# Designing a minibinder for a DUF2141 domain-containing protein

The target is a DUF2141 domain-containing protein from Betaproteobacteria.

Target sequence: MSASAQAQTAPEPLNCPVLELQGVKPGEGTLRIAVYGSAESFNKKPVFSVTVAAPASSTYRLGLCGVSSAEAAVTLFQDINDNGKMDTNIIGIPSEPWGASGRPVMGPPSWDAAKVPVNGQPIVIKLN

Starting binder, 64 residues: QSIEEFFKQLMQSGNFPDFFREMLKMFKKFFEENGKGLSKEAREMFRKFMEEYIKMWQKWFQQQ

Modelled complex:
Amino acid sequence: MSASAQAQTAPEPLNCPVLELQGVKPGEGTLRIAVYGSAESFNKKPVFSVTVAAPASSTYRLGLCGVSSAEAAVTLFQDINDNGKMDTNIIGIPSEPWGASGRPVMGPPSWDAAKVPVNGQPIVIKLN
Amino acid sequence: QSIEEFFKQLMQSGNFPDFFREMLKMFKKFFEENGKGLSKEAREMFRKFMEEYIKMWQKWFQQQ
Repeated sequence: MSASAQAQTAPEPLNCPVLELQGVKPGEGTLRIAVYGSAESFNKKPVFSVTVAAPASSTYRLGLCGVSSAEAAVTLFQDINDNGKMDTNIIGIPSEPWGASGRPVMGPPSWDAAKVPVNGQPIVIKLN
Repeated sequence: QSIEEFFKQLMQSGNFPDFFREMLKMFKKFFEENGKGLSKEAREMFRKFMEEYIKMWQKWFQQQ
């Protein structure tokens, strides 16, 4: 098995949400994905994280079979230089693709904006 | 410094991702359309709002 951290869904439906990413920079670096299950843990303690090499395509799909909550929020960035961090410019704003689930807002994602129901529908995130 | 100088300096200060550059343009356009006739105090409040907005994003990205 390659070391690719493909979060493999079971062959049968286990109500794992499918995460679909769009706007990935093909073949560059690593996708670092964090999944959160509650407002209290949002952006602090993920239920789990997924690290995968960036695919050769601008789209990517994986199953999030670690989610047991009724709602979840997903954040990610594409770590182009694979240093484990989101690189930022001199004012602290990143130059790497990133995204979050849920509805768009004018500011940084909050739990209320990012949360989506875990109901079998795909979670779609277009990277910025 | 004026709000116009603030936006100019900010837009020149770094290599921004497209999403952030577009947000800055939107705030600049909002100010250009609605900011004329504002008092000195109101313009300063808007500049402080923009500074806090940028800090909020900086904090969020630092937590990633």

Every structure here, and every verdict on an edit, comes from a structure prediction model's view of the interface; nothing has been measured.

## P17S

The first candidate replaces Pro17, in the binder's loop between helices 1 and 2, with serine. In the starting design, Pro17 packs against the target's Ile93 and Pro94.

The edit is predicted to leave binding about where it was, so the working design keeps proline. The model does not place Ser17 firmly enough for its contacts to be read. The small hydroxyl side chain probably gives up some greasy contact, but nothing visible shows what balances that loss.

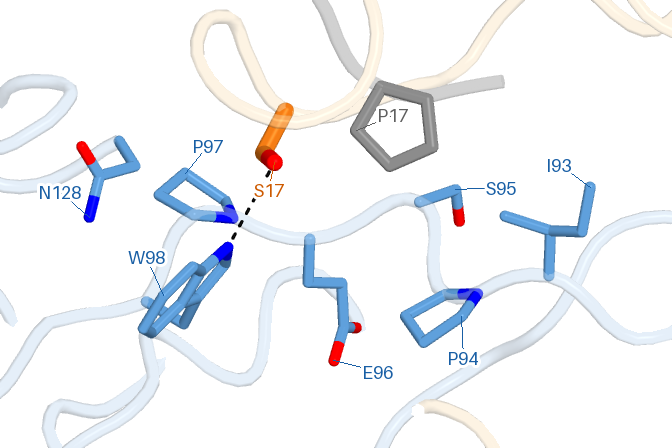
P17S, with the old side chain in gray, the new one in orange and target residues including Ile93, Pro94 and Trp98 in blue. In every panel, a dashed line is a polar contact in that particular model; the description keeps to bonds found in a majority of the models.

## W60M

Trp60 sits on the binder's helix 3, where it packs against the target's Trp98, Pro108 and Pro109. This edit makes it methionine.

The candidate ranks worse, and Trp60 stays. Met60 has no well-defined position in the model, so no replacement contacts can be listed. A likely reason is size: methionine is greasy too, but it lacks the broad aromatic face that tryptophan offers to a tryptophan and two prolines.

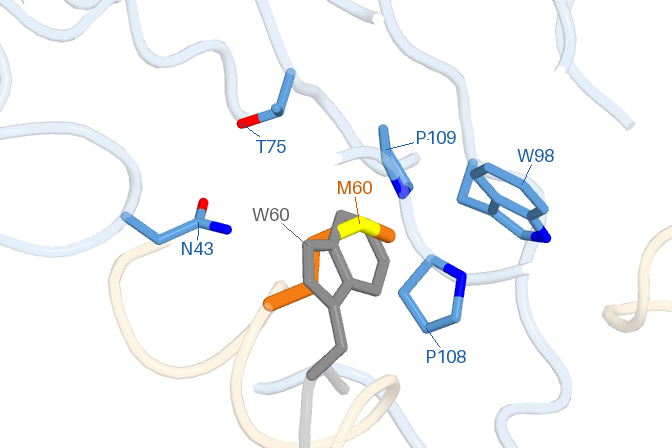
W60M beside the target's Asn43, Thr75, Trp98, Pro108 and Pro109.

## S13Y

Ser13, on the binder's helix 1, only grazes the target's Ile90 and Ile91. The edit puts a large aromatic tyrosine there.

Predicted binding is essentially unchanged, and the working design keeps serine. Tyr13 does pack against both isoleucines. Elsewhere, however, the backbone of the binder's Asn15 loses its hydrogen bond to the target's Asn89, and Pro17 no longer packs on Ile93. The new contact may simply be paid for by those losses.

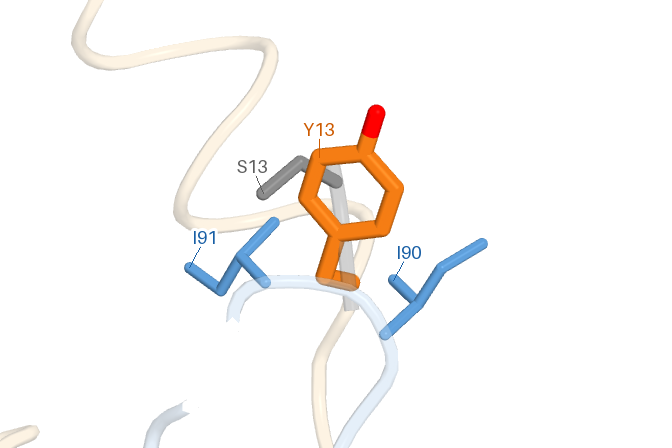
S13Y beside the target's Ile90 and Ile91.

## F19E

Phe19, on the binder's helix 2, packs on the target's Trp98 and Asn128. The edit exchanges this aromatic residue for a negatively charged glutamate.

The candidate is computed to be favorable, and F19E enters the working design. The binder also shifts on the target. Glu19 now packs against Pro104 and Met106, and the binder's Ser13 and Asn15 form new hydrogen bonds to Asn89 and Pro94, while Phe16 and Pro17 lose their packing on Ile91 and Ile93. The gain may come from the new placement as a whole, since the contacts do not isolate the effect of the charge.

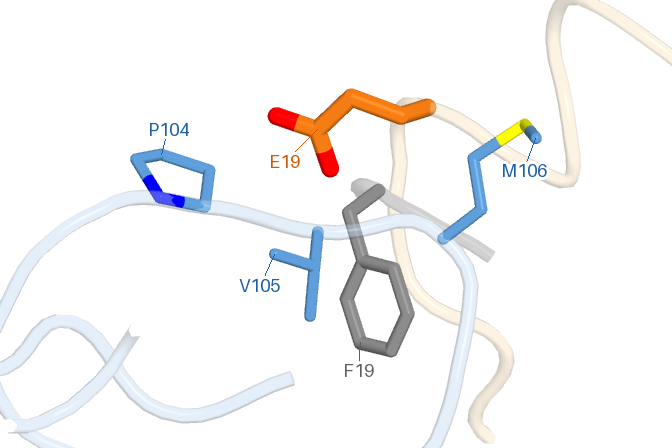
F19E, with the old binder laid onto the new pose, beside the target's Pro104, Val105 and Met106.

## Y53L

Tyr53 lies on the binder's helix 3. It packs on the target's Ile93, Met106 and Gly107, and its side chain hydrogen-bonds to the backbone of Met106. The edit to leucine keeps a greasy side chain but removes both the ring and the hydroxyl.

This is expected to reduce affinity, and Tyr53 remains. Leu53 keeps only the packing on Met106. The binder's Trp57 picks up a hydrogen bond to the Met106 backbone, but that does not appear to make up for what Tyr53 provided.

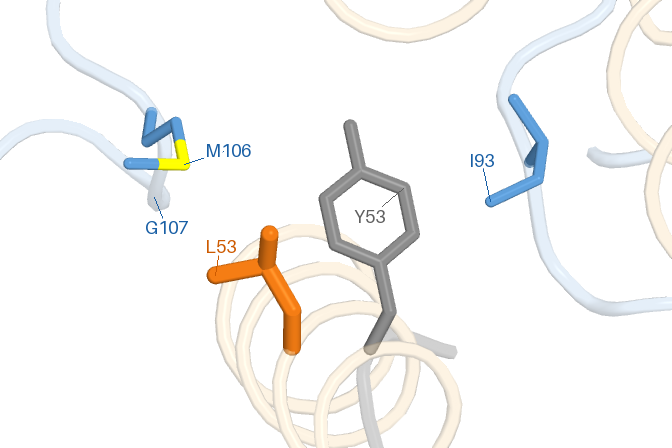
Y53L beside the target's Ile93, Met106 and Gly107.

## Y53F

The next candidate edits the same tyrosine more gently. Phenylalanine keeps the aromatic ring and removes only the hydroxyl, the group behind Tyr53's hydrogen bond to the Met106 backbone.

It too ranks worse, and the working design is unchanged. Phe53 still packs on Met106 and Gly107 but loses Ile93 and the hydrogen bond. Trp57 again gains a bond to the Met106 backbone, without rescuing the prediction. Since the ring is still there, the hydroxyl itself probably matters.

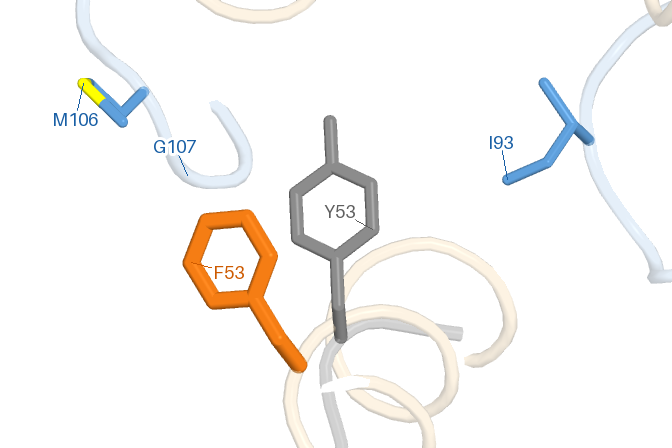
Y53F beside the target's Ile93, Met106 and Gly107.

## N15G

Asn15, in the binder's loop after helix 1, is richly connected. Its backbone hydrogen-bonds to the target's Pro94 and Trp98, its side chain hydrogen-bonds to the backbones of Glu96 and Asn128, and it packs on Pro94, Ser95 and Asn128. The edit to glycine removes the side chain altogether.

A large predicted loss follows, and Asn15 is kept. Gly15 is not placed with any certainty. Glycine has no side chain with which to form the bonds to Glu96 and Asn128, which is the simplest explanation.

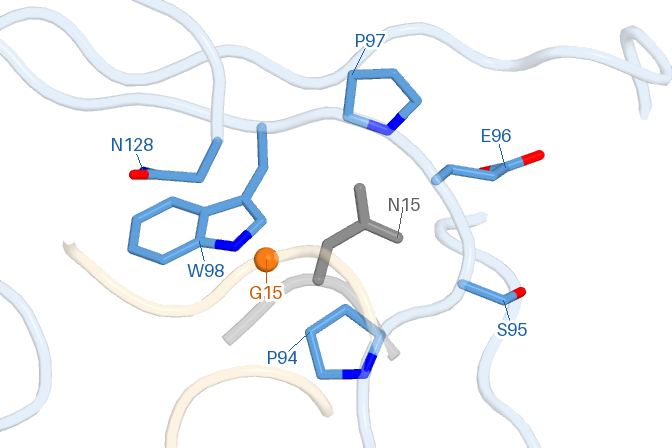
N15G beside the target's Pro94, Ser95, Glu96, Pro97, Trp98 and Asn128.

## M56F

Met56, on the binder's helix 3, packs on the target's Pro108. The edit substitutes phenylalanine, also greasy but bulkier and more rigid.

The candidate ranks far worse, so methionine stays. The model cannot settle the position of Phe56. One plausible reading is that the space beside Pro108 suits a slim, flexible side chain better than a ring.

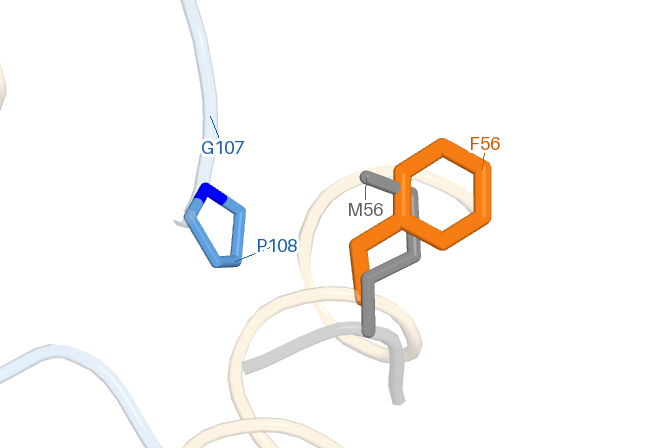
M56F beside the target's Gly107 and Pro108.

## N15F

Here the well-connected Asn15 becomes phenylalanine, which trades a polar side chain that hydrogen-bonds to the Glu96 and Asn128 backbones for a large aromatic one.

Predicted binding barely moves, and the working design keeps asparagine. Phe15 packs on the target's Ile93, Pro94 and Trp98, and its backbone still hydrogen-bonds to Trp98. The binder's Phe6 and Gln9 also gain contacts with Ile90 and Ile91, while Ser13 loses its hydrogen bonds to Asn89. Greasy packing probably stands in for the lost polar bonds.

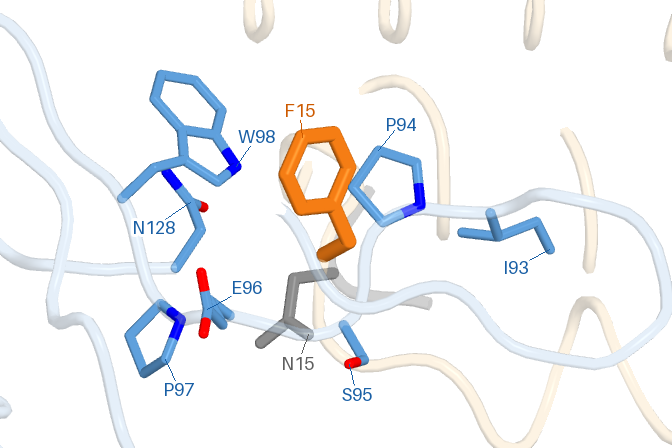
N15F beside target residues Ile93 through Trp98 and Asn128.

## P17G

In the shifted pose, the binder's loop residue Pro17 packs on the target's Trp98 and Met106. The edit makes it glycine, the smallest and most flexible residue.

The change is computed to be unfavorable, and proline stays. Gly17 makes only faint contact with Trp98 and Asn128. The binder's Trp60 gains packing on Thr75, which does not offset the loss in the prediction. Glycine offers no side chain to fill the space and may also loosen the loop.

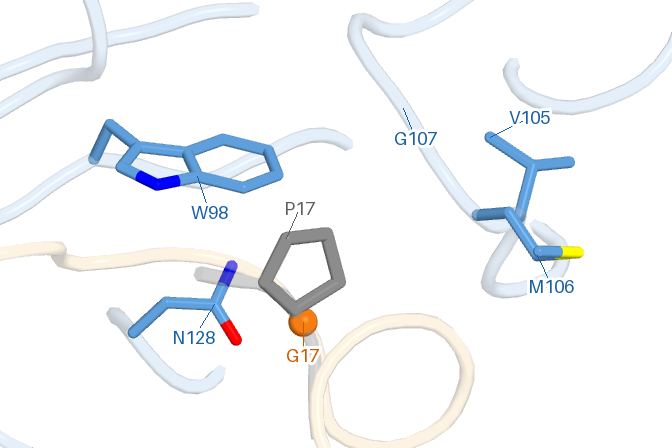
P17G beside the target's Trp98, Val105, Met106, Gly107 and Asn128.

## Q63N

Gln63, near the end of the binder's helix 3, packs on the target's Asn43. Asparagine carries the same amide group on a shorter side chain.

The two versions are predicted to bind about equally well, so the working design does not change. Asn63 packs on Asn43 just as Gln63 did. With the chemistry preserved, the small difference in length seems to matter little here.

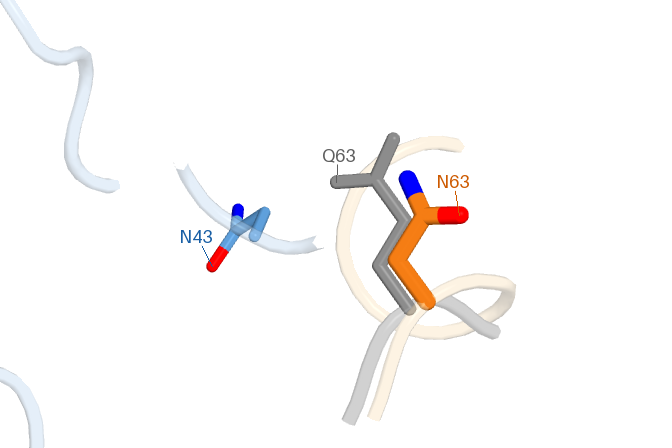
Q63N beside the target's Asn43.

## N15D

This edit returns to Asn15, whose side chain bonds to the backbones of the target's Glu96 and Asn128. Aspartate has nearly the same size and shape, but carries a negative charge in place of the neutral amide.

It is predicted to weaken binding severely, and asparagine remains. Asp15 has no reliable position in the model. The likely problem is the charge, which replaces an amide in a spot close to the target's own acidic Glu96.

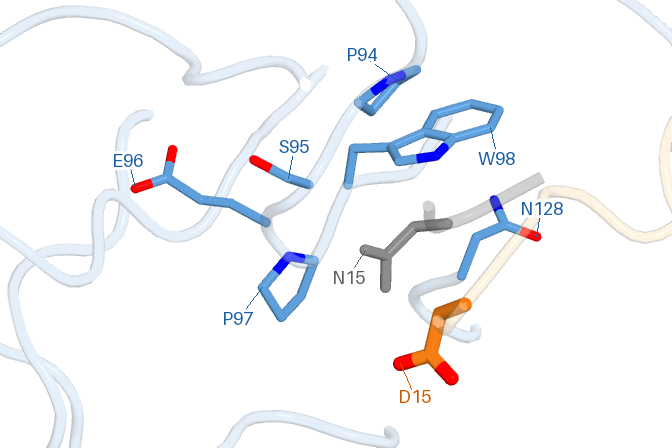
N15D, with the variant laid onto the earlier design's pose, beside target residues Pro94 through Trp98 and Asn128.

## N15T

Threonine is tried at the same loop position. It is polar like asparagine, but shorter, with a hydroxyl and a methyl group instead of an amide.

The candidate ranks worse, though the loss is smaller than with glycine or aspartate, and Asn15 is retained. The contacts of Thr15 cannot be read with confidence. Its shorter side chain may not replace the amide's bonds to Glu96 and Asn128, nor does it offer the large packing surface of phenylalanine.

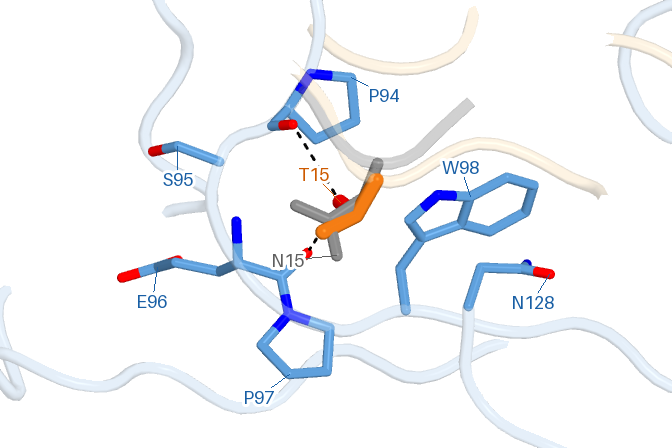
N15T beside target residues Pro94 through Trp98 and Asn128.

## E19S

Glu19, on the binder's helix 2, packs against the target's Pro104 and Met106. The edit replaces it with serine, which is small and uncharged.

This brings a predicted loss, and glutamate stays. Ser19 does form a side-chain hydrogen bond to the backbone of Val105, and the binder's Ile54 and Trp60 gain packing. Against that, Ser13 loses its backbone bond to Asn89, and Tyr53 loses Ile93. Serine is probably too short to keep glutamate's packing.

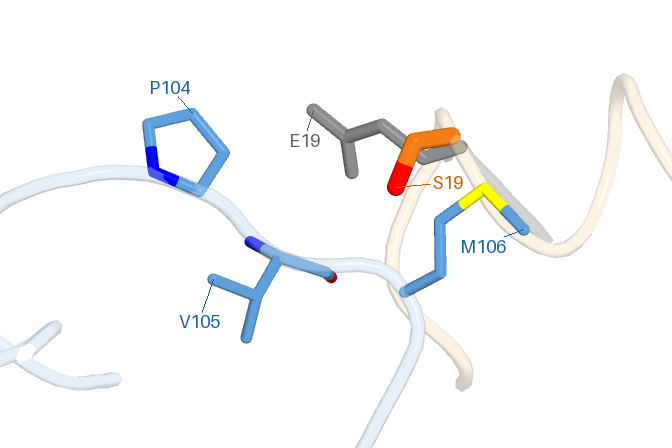
E19S beside the target's Pro104, Val105 and Met106.

## F20R

Phe20, also on helix 2, packs on the target's Met106. The edit swaps its aromatic ring for a long, positively charged arginine.

The predicted loss is large, and Phe20 stays. Where Arg20 would sit is left unresolved. A charged group is a poor match for greasy Met106, which probably accounts for much of the damage.

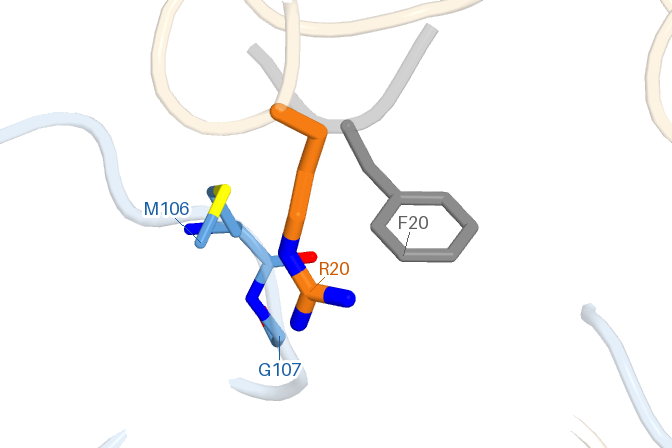
F20R, with the variant laid onto the earlier design's pose, beside the target's Met106 and Gly107.

## F16Y

Phe16, in the binder's loop, packs on the target's Ile93. Tyrosine keeps the ring and adds a hydroxyl.

The candidate ranks better, and F16Y joins F19E in the working design. Tyr16 makes the same contact with Ile93, and its hydroxyl shows no bond of its own. Around it, the binder's Phe49 gains packing on Met106, and Trp60 swaps a hydrogen bond to Asn43 for packing there and a bond to the Pro109 backbone. These contacts do not clearly explain the improvement.

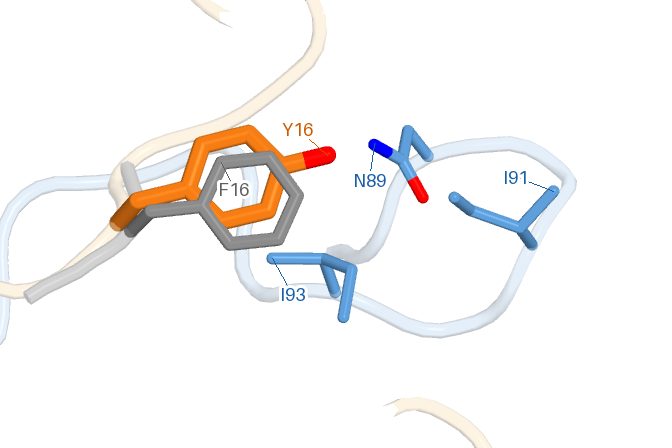
F16Y beside the target's Asn89, Ile91 and Ile93.

## F20Y

The same Phe-to-Tyr change is now made at position 20 on helix 2, where the ring packs on the target's Met106.

This time it is expected to reduce affinity sharply, and phenylalanine stays. Tyr20 is not confidently positioned. The added hydroxyl is the only difference, so a polar group is probably unwelcome at this greasy site.

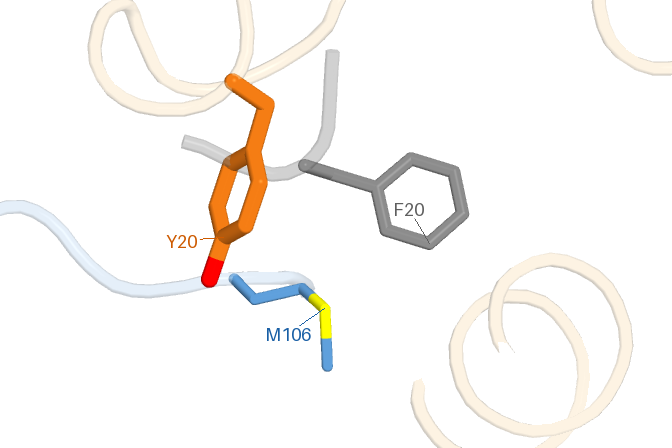
F20Y beside the target's Met106.

## I54L

Ile54, on the binder's helix 3, packs on the target's Ile91. Leucine has the same size and greasiness but branches at a different point.

The edit ranks worse, and isoleucine is kept. Leu54 actually reaches both Ile91 and Ile93. Meanwhile the binder's Asp18 loses its salt bridge with the target's Lys126, and Phe49 and Trp60 lose packing. The altered shape may disturb these neighbors more than the extra contact helps.

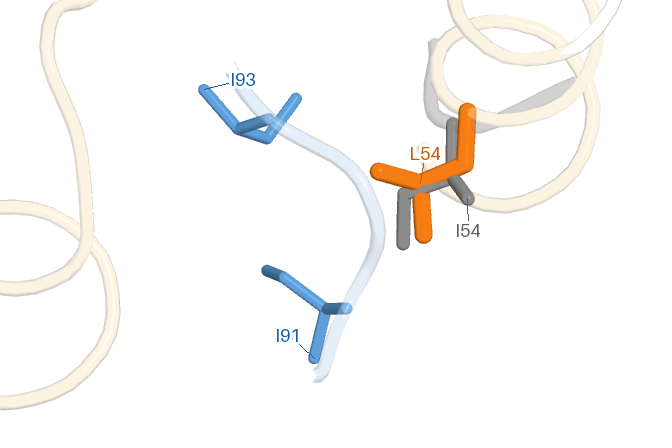
I54L beside the target's Ile91 and Ile93.

## P17S, on the current working design

Serine is tried again at position 17, now alongside Glu19 and Tyr16. The proline it replaces packs on the target's Trp98 and Met106.

The candidate is predicted to strengthen binding, and P17S enters the working design. The side chain of Ser17 hydrogen-bonds to the backbones of Val105 and Met106, and Trp60 gains packing on Phe42. Some contacts made by Ser13, Tyr53 and Trp60 disappear. The new polar bonds probably outweigh the lost packing.

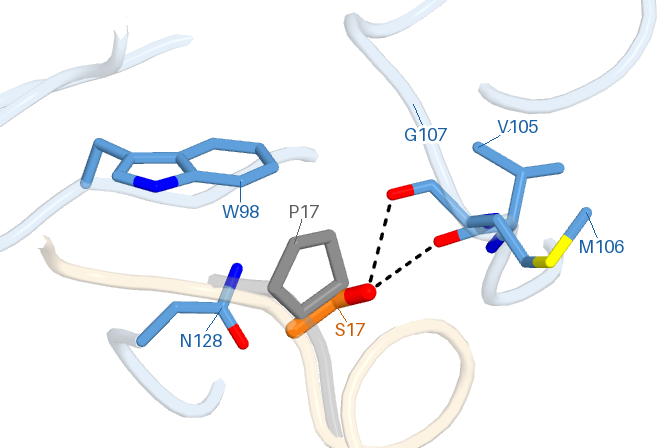
P17S in the later design, beside the target's Trp98, Val105, Met106, Gly107 and Asn128.

## The best design

The overall best carries F19E, F16Y and P17S, and it ranks far better than the starting design in the predictions.

Best binder sequence: QSIEEFFKQLMQSGNYSDEFREMLKMFKKFFEENGKGLSKEAREMFRKFMEEYIKMWQKWFQQQ

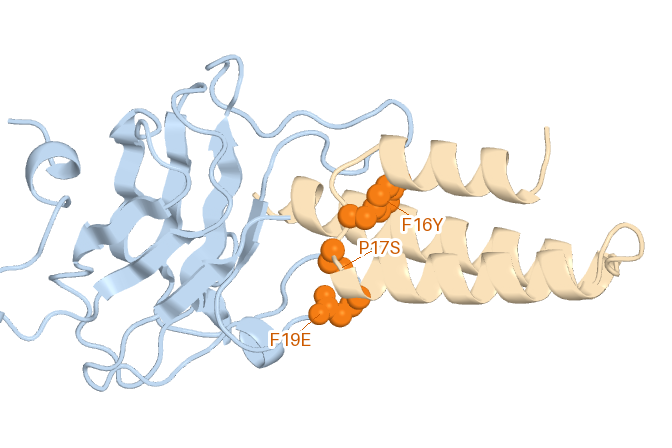
The whole complex, with the target in pale blue, the binder in pale orange and the side chains that differ from the start shown as orange spheres.

## What this target wants from a binder

The predictions favor a binder that presents a polar loop and a mostly greasy pair of helices.

In the loop, position 15 favors asparagine, which bonds to the backbones of the target's Glu96 and Asn128. Phenylalanine is tolerated, apparently through packing, while glycine, aspartate and threonine are not. Position 16 favors tyrosine over phenylalanine, for reasons the contacts leave open. Position 17 depends on context: serine is neutral in the starting design and helpful after F19E and F16Y, though which of those matters is not known. Glycine is unfavorable there.

On helix 2, the side chain facing Met106 from position 20 should be phenylalanine, without charge or even a hydroxyl. Position 19 favors glutamate over both phenylalanine and serine, but the gain over phenylalanine comes with a shift of the whole binder.

On helix 3, position 53 wants tyrosine's ring and hydroxyl together, since neither leucine nor phenylalanine suffices. Position 60 favors tryptophan's broad surface over methionine, at least in the starting pose, where the comparison was made. Positions 56 and 54 favor methionine and isoleucine over the similarly greasy alternatives tried, so shape counts as well as greasiness. Position 63 accepts either glutamine or asparagine near the target's Asn43.

Asp18, which pairs with Lys126, and Trp57, which packs broadly around Trp98 and Pro108, also look worth keeping, though neither was edited. Above all, the predictions advise against placing charge beside Met106 at position 20 or near Glu96 at position 15, and against trimming side chains that already hold several contacts.